Refining a minibinder against a CoA-binding domain-containing protein

The binder covers a surface of loops, strand residues and short helices on a CoA-binding domain-containing protein from Mortierellaceae. Nonpolar patches lie there among charged side chains, many of them basic. All structures here are computer models, and every effect on binding is predicted from them rather than measured.

The target sequence, possibly one domain of the protein: MASQQTLVQEWFTSPTQKFAVVGASSNRTKFGNKVLRWYIENGYTAVPVNPKEPTIESLSCVQNLSSLPGNASEYNVSIITPPSITKSVLEEAHKNGIRRVWLQPQVDSPEALAYAKEVGLEIIASGPCVLVDGIPNRKAKL

The 63-residue starting binder: DYYDDYYSGDEFDERFLKAAAERFRDARREFPPPPFDKDYPSYEAFIEAFDEWIDRIIEGEFQ

Predicted complex (target, then binder):
């Protein structure tokens, strides 16, 4: 709890921190779209990850975390996926050197949480939501 | 192929909606209260209201 609260406070690191949104969608009623737009509206670099759409919110999508522009290890990753596939996303994140992930509400599963602990991923899960908890902690570039 | 189940439907996941609404209510400080499903005549009306409310939060209209 205390370490997760600390990670929420430090998630934004600096105005130049890069973010990826796994589960991004062009459908504005989906949380994957709303999370992406939140990063955009707050002046952050955010890359949508969606293998089925070439662009979302005028941003070029990548198909997976290994295709992130530049060095994938520089990204903090927000995840909006069904719990049944979340561990697979974390495995991909770890494989690409990503250190910090934020499982949006209802994304976690016991096996995903156990995996993150086993491999040493820094993880926000089980409650915090970037749309809510990001507002007091943002360090937008403006 | 972990995106197929998530992206194959057009409906907003009720679990996500309820969890997000509870988190917004718990935060309390800087937001108008989010729509509550019991205040609406149908699930569709609630979803539309919540969607519009979230978009206002994202766009900074609570400021």
């Amino acid at each position: 709890m205390a370490s997760q609260q600390t990670l929420v406070q430090e998630w934004f690191t600096s105005p130049t921190q890069k973010f990826a949104v796994v589960g991004a969608s062009s459908n504005r009623t989906k949380f994957g779209n709303k999370v992406l737009r939140w990063y955009i509206e707050n002046g952050y670099t955010a890359v949508p990850v969606n293998p089925k759409e070439p662009t979302i919110e005028s941003l070029s999508c990548v198909q997976n975390l290994s295709s992130l522009p530049g060095n994938a290890s520089e990204y903090n990753v927000s995840i909006i996926t069904p719990p049944s596939i979340t561990k697979s996303v974390l495995e991909e994140a770890h494989k690409n050197g990503i250190r910090r992930v934020w499982l949006q509400p209802q994304v976690d599963s016991p096996e995903a949480l156990a995996y993150a602990k086993e491999v040493g991923l820094e993880i926000i899960a089980s409650g915090p939501c970037v749309l809510v908890d990001g507002i007091p902690n943002r360090k937008a570039k403006l | 192929d972990y995106y197929d189940d998530y992206y194959s439907g057009d409906e907003f996941d009720e679990r996500f909606l309820k969890a997000a609404a509870e988190r917004f209510r718990d935060a309390r400080r800087e937001f108008p209260p989010p729509p509550f499903d019991k205040d609406y005549p149908s699930y569709e009306a609630f979803i539309e209201a919540f969607d519009e409310w979230i978009d206002r939060i994202i766009e900074g209209e609570f400021q």

Binder helix 1 starts out near target Pro51, Lys52 and Ile85. Helix 2 runs from target Ile80 past Phe31 to Asp133, and helix 3 faces target Lys34 and Arg37. Each design makes one change to the incumbent, the best binder so far.

1. Changing binder phenylalanine 31 to tyrosine, in a loop, leaves performance in silico about level. The phenylalanine rests against target Ile135, whereas the tyrosine only grazes Val132 and Ile135. The added hydroxyl finds no evident partner, and the starting binder remains the incumbent.

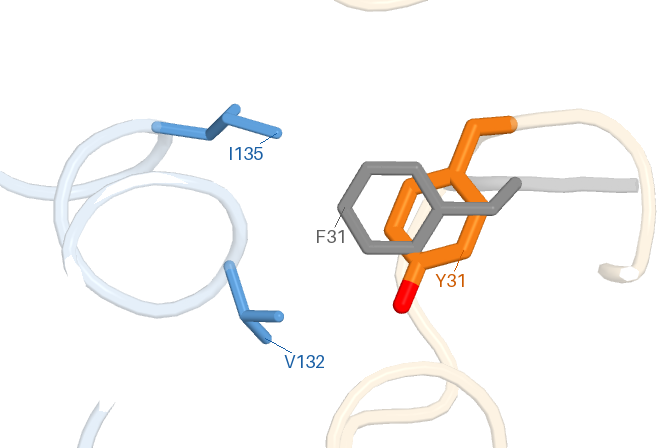
Binder phenylalanine 31 to tyrosine near target Val132 and Ile135, with the old side chain gray, the new one orange and target residues blue. In every panel, a dashed line is a polar contact in that particular model; the text counts only contacts that most of the models share.

2. With phenylalanine 16 to glutamate in helix 2, the design underperforms in silico by a wide margin. The original ring lies among target Phe31, Ile80, Pro105, Gln106 and Val107, and the variant cannot be placed reliably. Burying a negative charge in such largely nonpolar surroundings is probably costly.

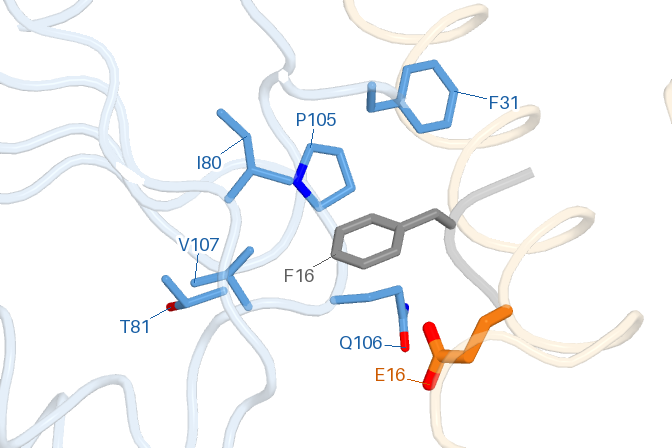
Phenylalanine 16 to glutamate, overlaid on the earlier pose, with target Phe31, Ile80 and Pro105 to Val107.

3. At the same position, phenylalanine 16 to glutamine outperforms the incumbent in silico. Of the ring's partners, glutamine keeps only target Phe31, but binder Arg15 and Gln63 gain hydrogen bonds to target Gln106 and Arg138, and binder Ile54 reaches target Phe31. Glutamine resembles glutamate in shape, which suggests that the site accepts polarity but not a negative charge. Gln16 is carried forward.

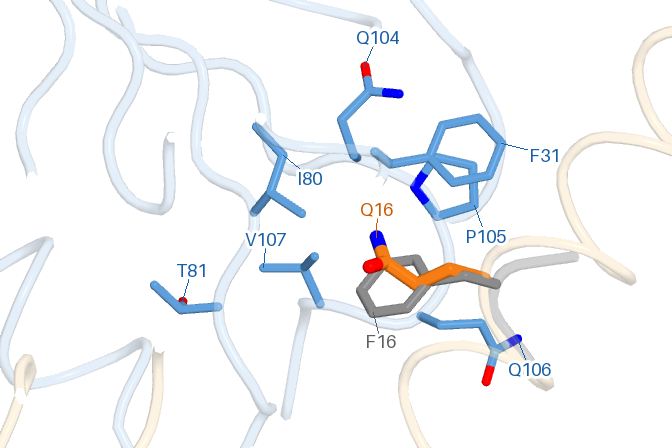
Phenylalanine 16 to glutamine, with target Phe31, Ile80, Thr81 and Gln104 to Val107.

4. Phenylalanine 12 to asparagine, also in helix 2, underperforms in silico. The ring covers target Ile80, Thr81, Pro82 and Pro83, while asparagine just brushes Pro82. Aromatic rings stack well against prolines, and a new hydrogen bond from binder Tyr7 to target Asn50 apparently cannot make up for losing that cover.

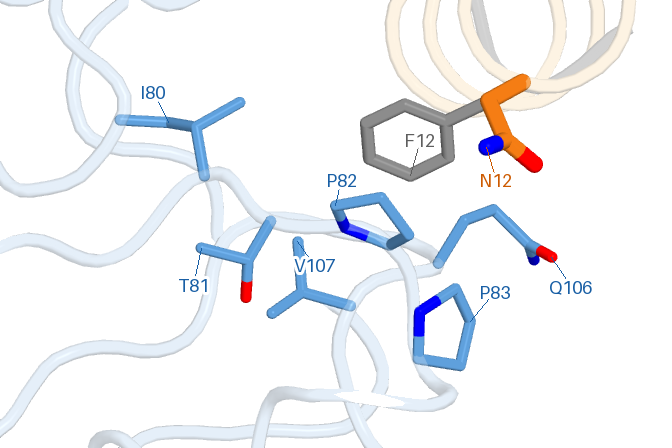
Phenylalanine 12 to asparagine, with target Ile80 to Pro83.

5. The design carrying tyrosine 2 to tryptophan in helix 1 underperforms in silico. Tyrosine lies against target Ile85, Val89 and Glu92 and hydrogen-bonds to the glutamate. Tryptophan is bulkier and lacks the hydroxyl, either of which could matter, but the variant has no dependable placement to inspect.

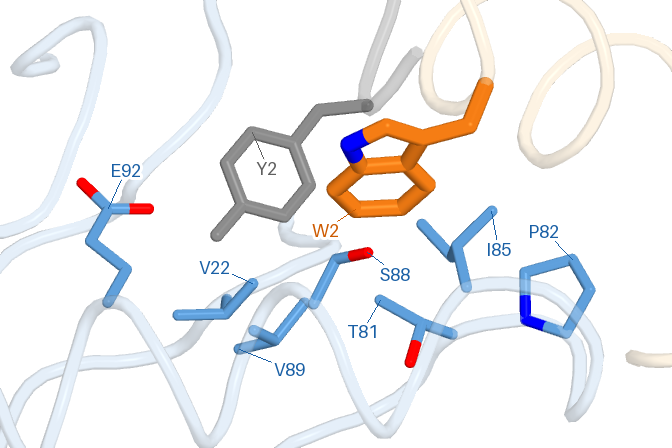
Tyrosine 2 to tryptophan, overlaid on the earlier pose, with target Ile85, Val89 and Glu92.

6. Binder phenylalanine 31 to tyrosine, now alongside Gln16, performs about the same as the incumbent in silico. Neither ring keeps a consistent hold on the target from this loop, which may explain why the choice matters little. Phenylalanine stays.

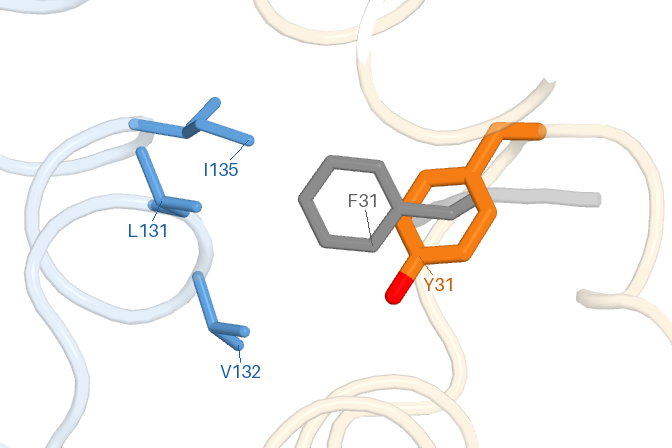
Binder phenylalanine 31 to tyrosine, with target Leu131, Val132 and Ile135.

7. When helix 2 takes the change phenylalanine 24 to methionine, the design underperforms in silico. Phenylalanine spans target Leu131 and Val132, but methionine reaches only Val132, and binder Ile54 also loses Leu131. A broad, rigid ring seems to cover this nonpolar patch better than a slender, flexible chain.

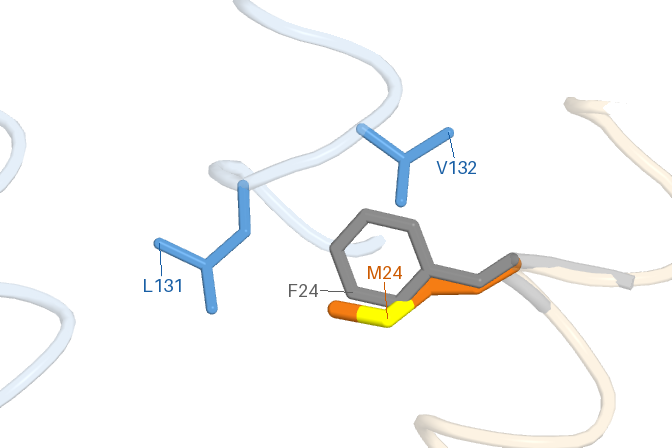
Phenylalanine 24 to methionine, with target Leu131 and Val132.

8. Aspartate 55 to tyrosine in helix 3 underperforms heavily in silico. Aspartate forms a salt bridge with target Arg37, whereas the variant yields no trustworthy model of the complex. Replacing a small, complementary charge with a large neutral ring is the likely problem.

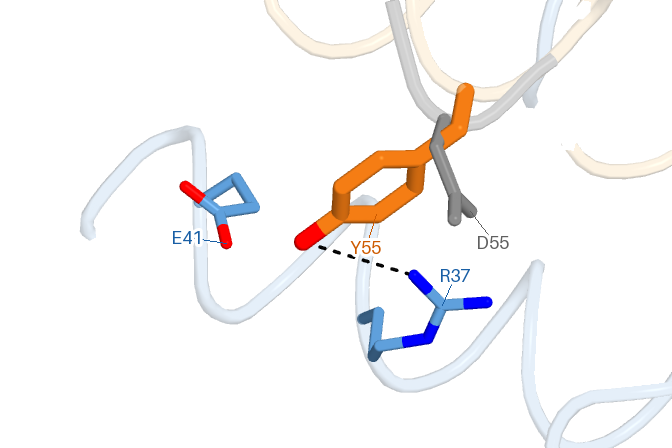
Aspartate 55 to tyrosine, with target Arg37 and Glu41.

9. In helix 1, serine 8 to isoleucine gives a design that underperforms in silico. Serine has no persistent partner, and isoleucine adds a nonpolar contact with target Pro82. Farther away, however, binder Arg23 loses target Gly127 and binder Ile54 loses target Leu131. A local gain may come at the expense of the fit elsewhere.

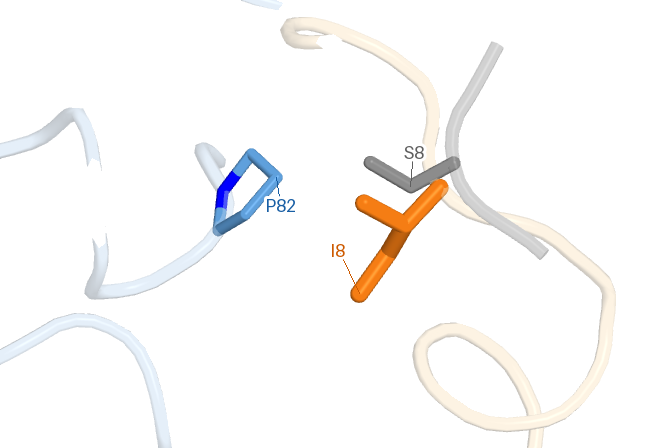
Serine 8 to isoleucine, with target Pro82.

10. Changing arginine 23 to lysine in helix 2 makes the design underperform sharply in silico. Arginine lies along target Gly127 and Val132 and forms a salt bridge with Asp133, while the lysine variant's placement is uncertain. Both are positive, so arginine's longer reach and flat, hydrogen-bonding tip probably matter as well as its charge.

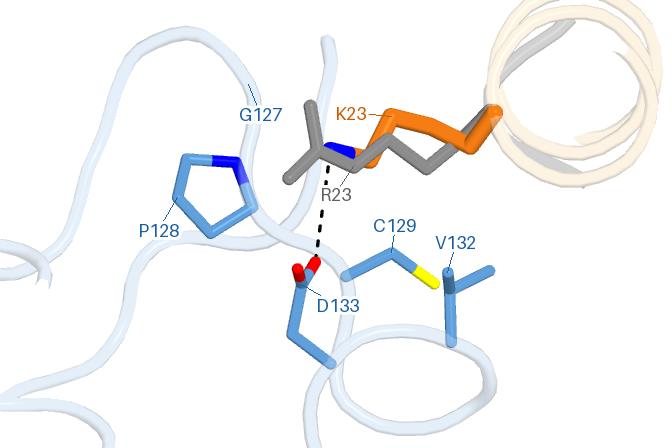
Arginine 23 to lysine, with target Gly127, Pro128, Cys129, Val132 and Asp133.

11. With phenylalanine 50 to isoleucine in helix 3, the design outperforms the incumbent in silico. The ring only skims target Phe31, and isoleucine makes no lasting contact with the target. Elsewhere, binder Gln16 gains a hydrogen bond to the backbone of target Pro105, and binder Leu17 settles against target Phe31 and Lys34, although binder Ile54 loses target Leu131. The benefit looks indirect, perhaps because a smaller side chain lets the helices sit differently. Ile50 joins Gln16 in the incumbent.

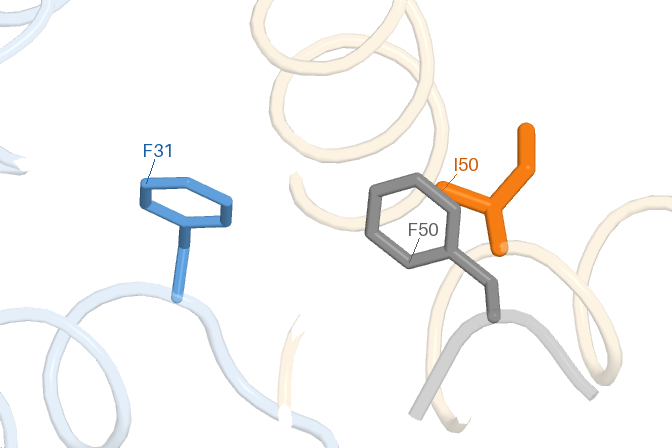
Phenylalanine 50 to isoleucine, with target Phe31.

12. Leucine 17 to tyrosine in helix 2 underperforms in silico. Tyrosine keeps leucine's contacts with target Phe31 and Lys34 and adds a hydrogen bond to the backbone of target Thr29. However, binder Asp51 loses its backbone hydrogen bond with target Lys34, and binder Ile58 loses target Leu131. The larger ring may nudge helix 3 out of place.

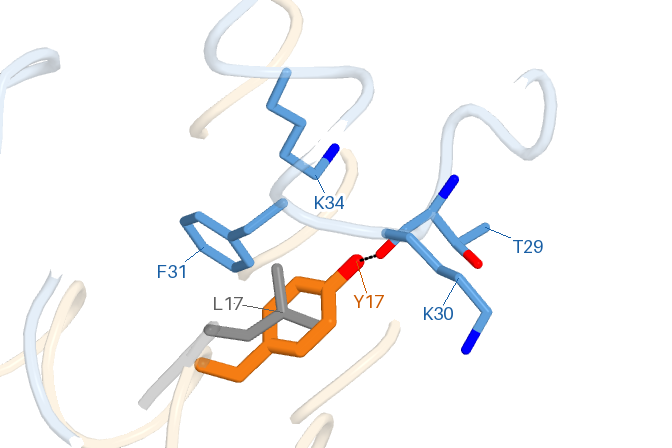
Leucine 17 to tyrosine, with target Thr29, Lys30, Phe31 and Lys34.

13. The design with alanine 19 to lysine in helix 2 underperforms badly in silico. Alanine's methyl group sits against target Pro105, and the variant finds no convincing position on the target. A long, charged side chain plausibly has too little room there.

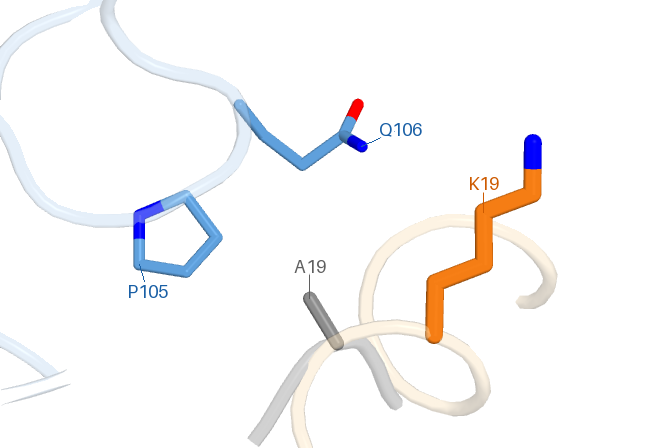
Alanine 19 to lysine, overlaid on the earlier pose, with target Pro105 and Gln106.

14. Back at position 17 in helix 2, leucine 17 to alanine underperforms in silico. Alanine gives up target Lys34 and scarcely reaches target Phe31, and binder Ile58 again loses target Leu131. Taken with the tyrosine result, this suggests a space best filled by a medium-sized nonpolar side chain.

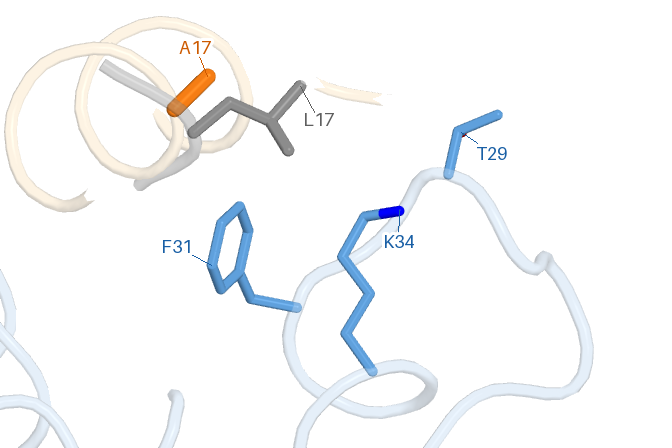
Leucine 17 to alanine, with target Thr29, Phe31 and Lys34.

15. Changing isoleucine 57 to phenylalanine in helix 3 produces a design that outperforms the incumbent in silico. Isoleucine hardly meets target Leu131, whereas the ring rests firmly against it, probably filling a nonpolar gap. Binder Phe12 also gains target Pro83, and binder Arg29 hydrogen-bonds to the backbone of target Val132, while the bond from binder Gln63 to target Arg138 disappears. Phe57 is kept.

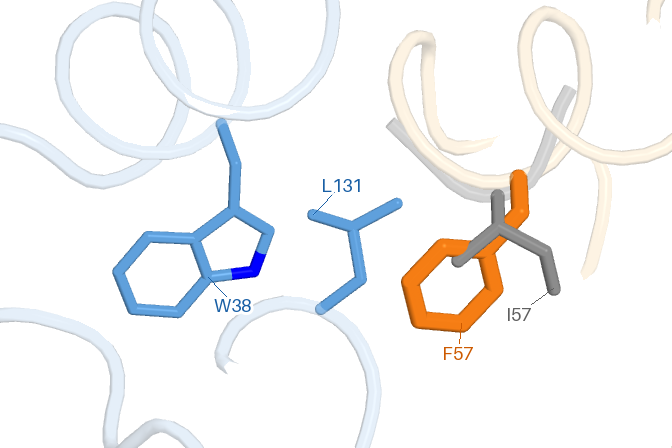
Isoleucine 57 to phenylalanine, with target Trp38 and Leu131.

16. With alanine 27 to valine in helix 2, the design underperforms in silico. Valine turns a glancing contact with target Val132 into a full one, but binder Arg29 loses its hydrogen bond to that residue's backbone. Binder Arg23 and Phe12 also lose target Cys129 and Ile80, respectively. The branched side chain may crowd its neighbors.

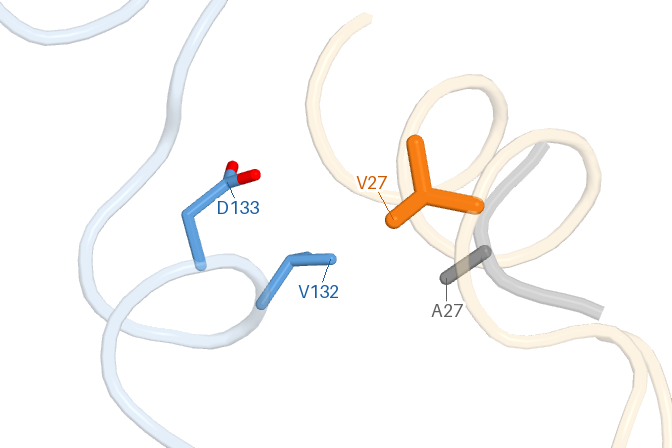
Alanine 27 to valine, with target Val132 and Asp133.

The best overall is design 15, which combines phenylalanine 16 to glutamine, phenylalanine 50 to isoleucine and isoleucine 57 to phenylalanine. It far outperforms the starting binder in silico, and its interface is modelled with confidence.

Its sequence: DYYDDYYSGDEFDERQLKAAAERFRDARREFPPPPFDKDYPSYEAFIEAIDEWIDRFIEGEFQ

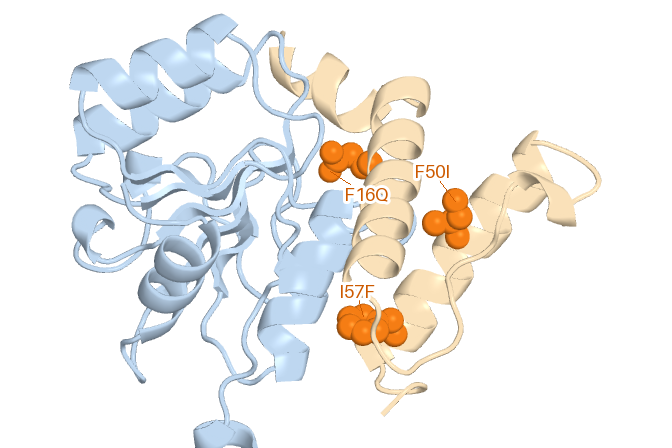
The final complex, with the target pale blue, the binder pale orange and side chains that differ from the start as orange spheres.

For this target, the predictions favor aromatic cover over the nonpolar patches: binder Phe12 on target Ile80 to Pro83, and binder Phe24 and Phe57 at target Leu131, with Phe24 also covering Val132. Near target Phe31, they prefer a neutral glutamine at binder position 16 and a medium-sized leucine at 17, with isoleucine over phenylalanine at 50. They also favor matched charges, notably binder Arg23 with target Asp133 and binder Asp55 with target Lys34 and Arg37. In the final model, binder Asp1, Asp4, Asp13 and Asp51 pair with target lysines too, though these positions are untested.

The predictions argue against a negative charge at binder position 16, lysine at 19 or 23, tyrosine at 55, and extra bulk at 2, 8, 17 or 27. An added contact appears worthwhile only when the rest of the interface can accommodate it.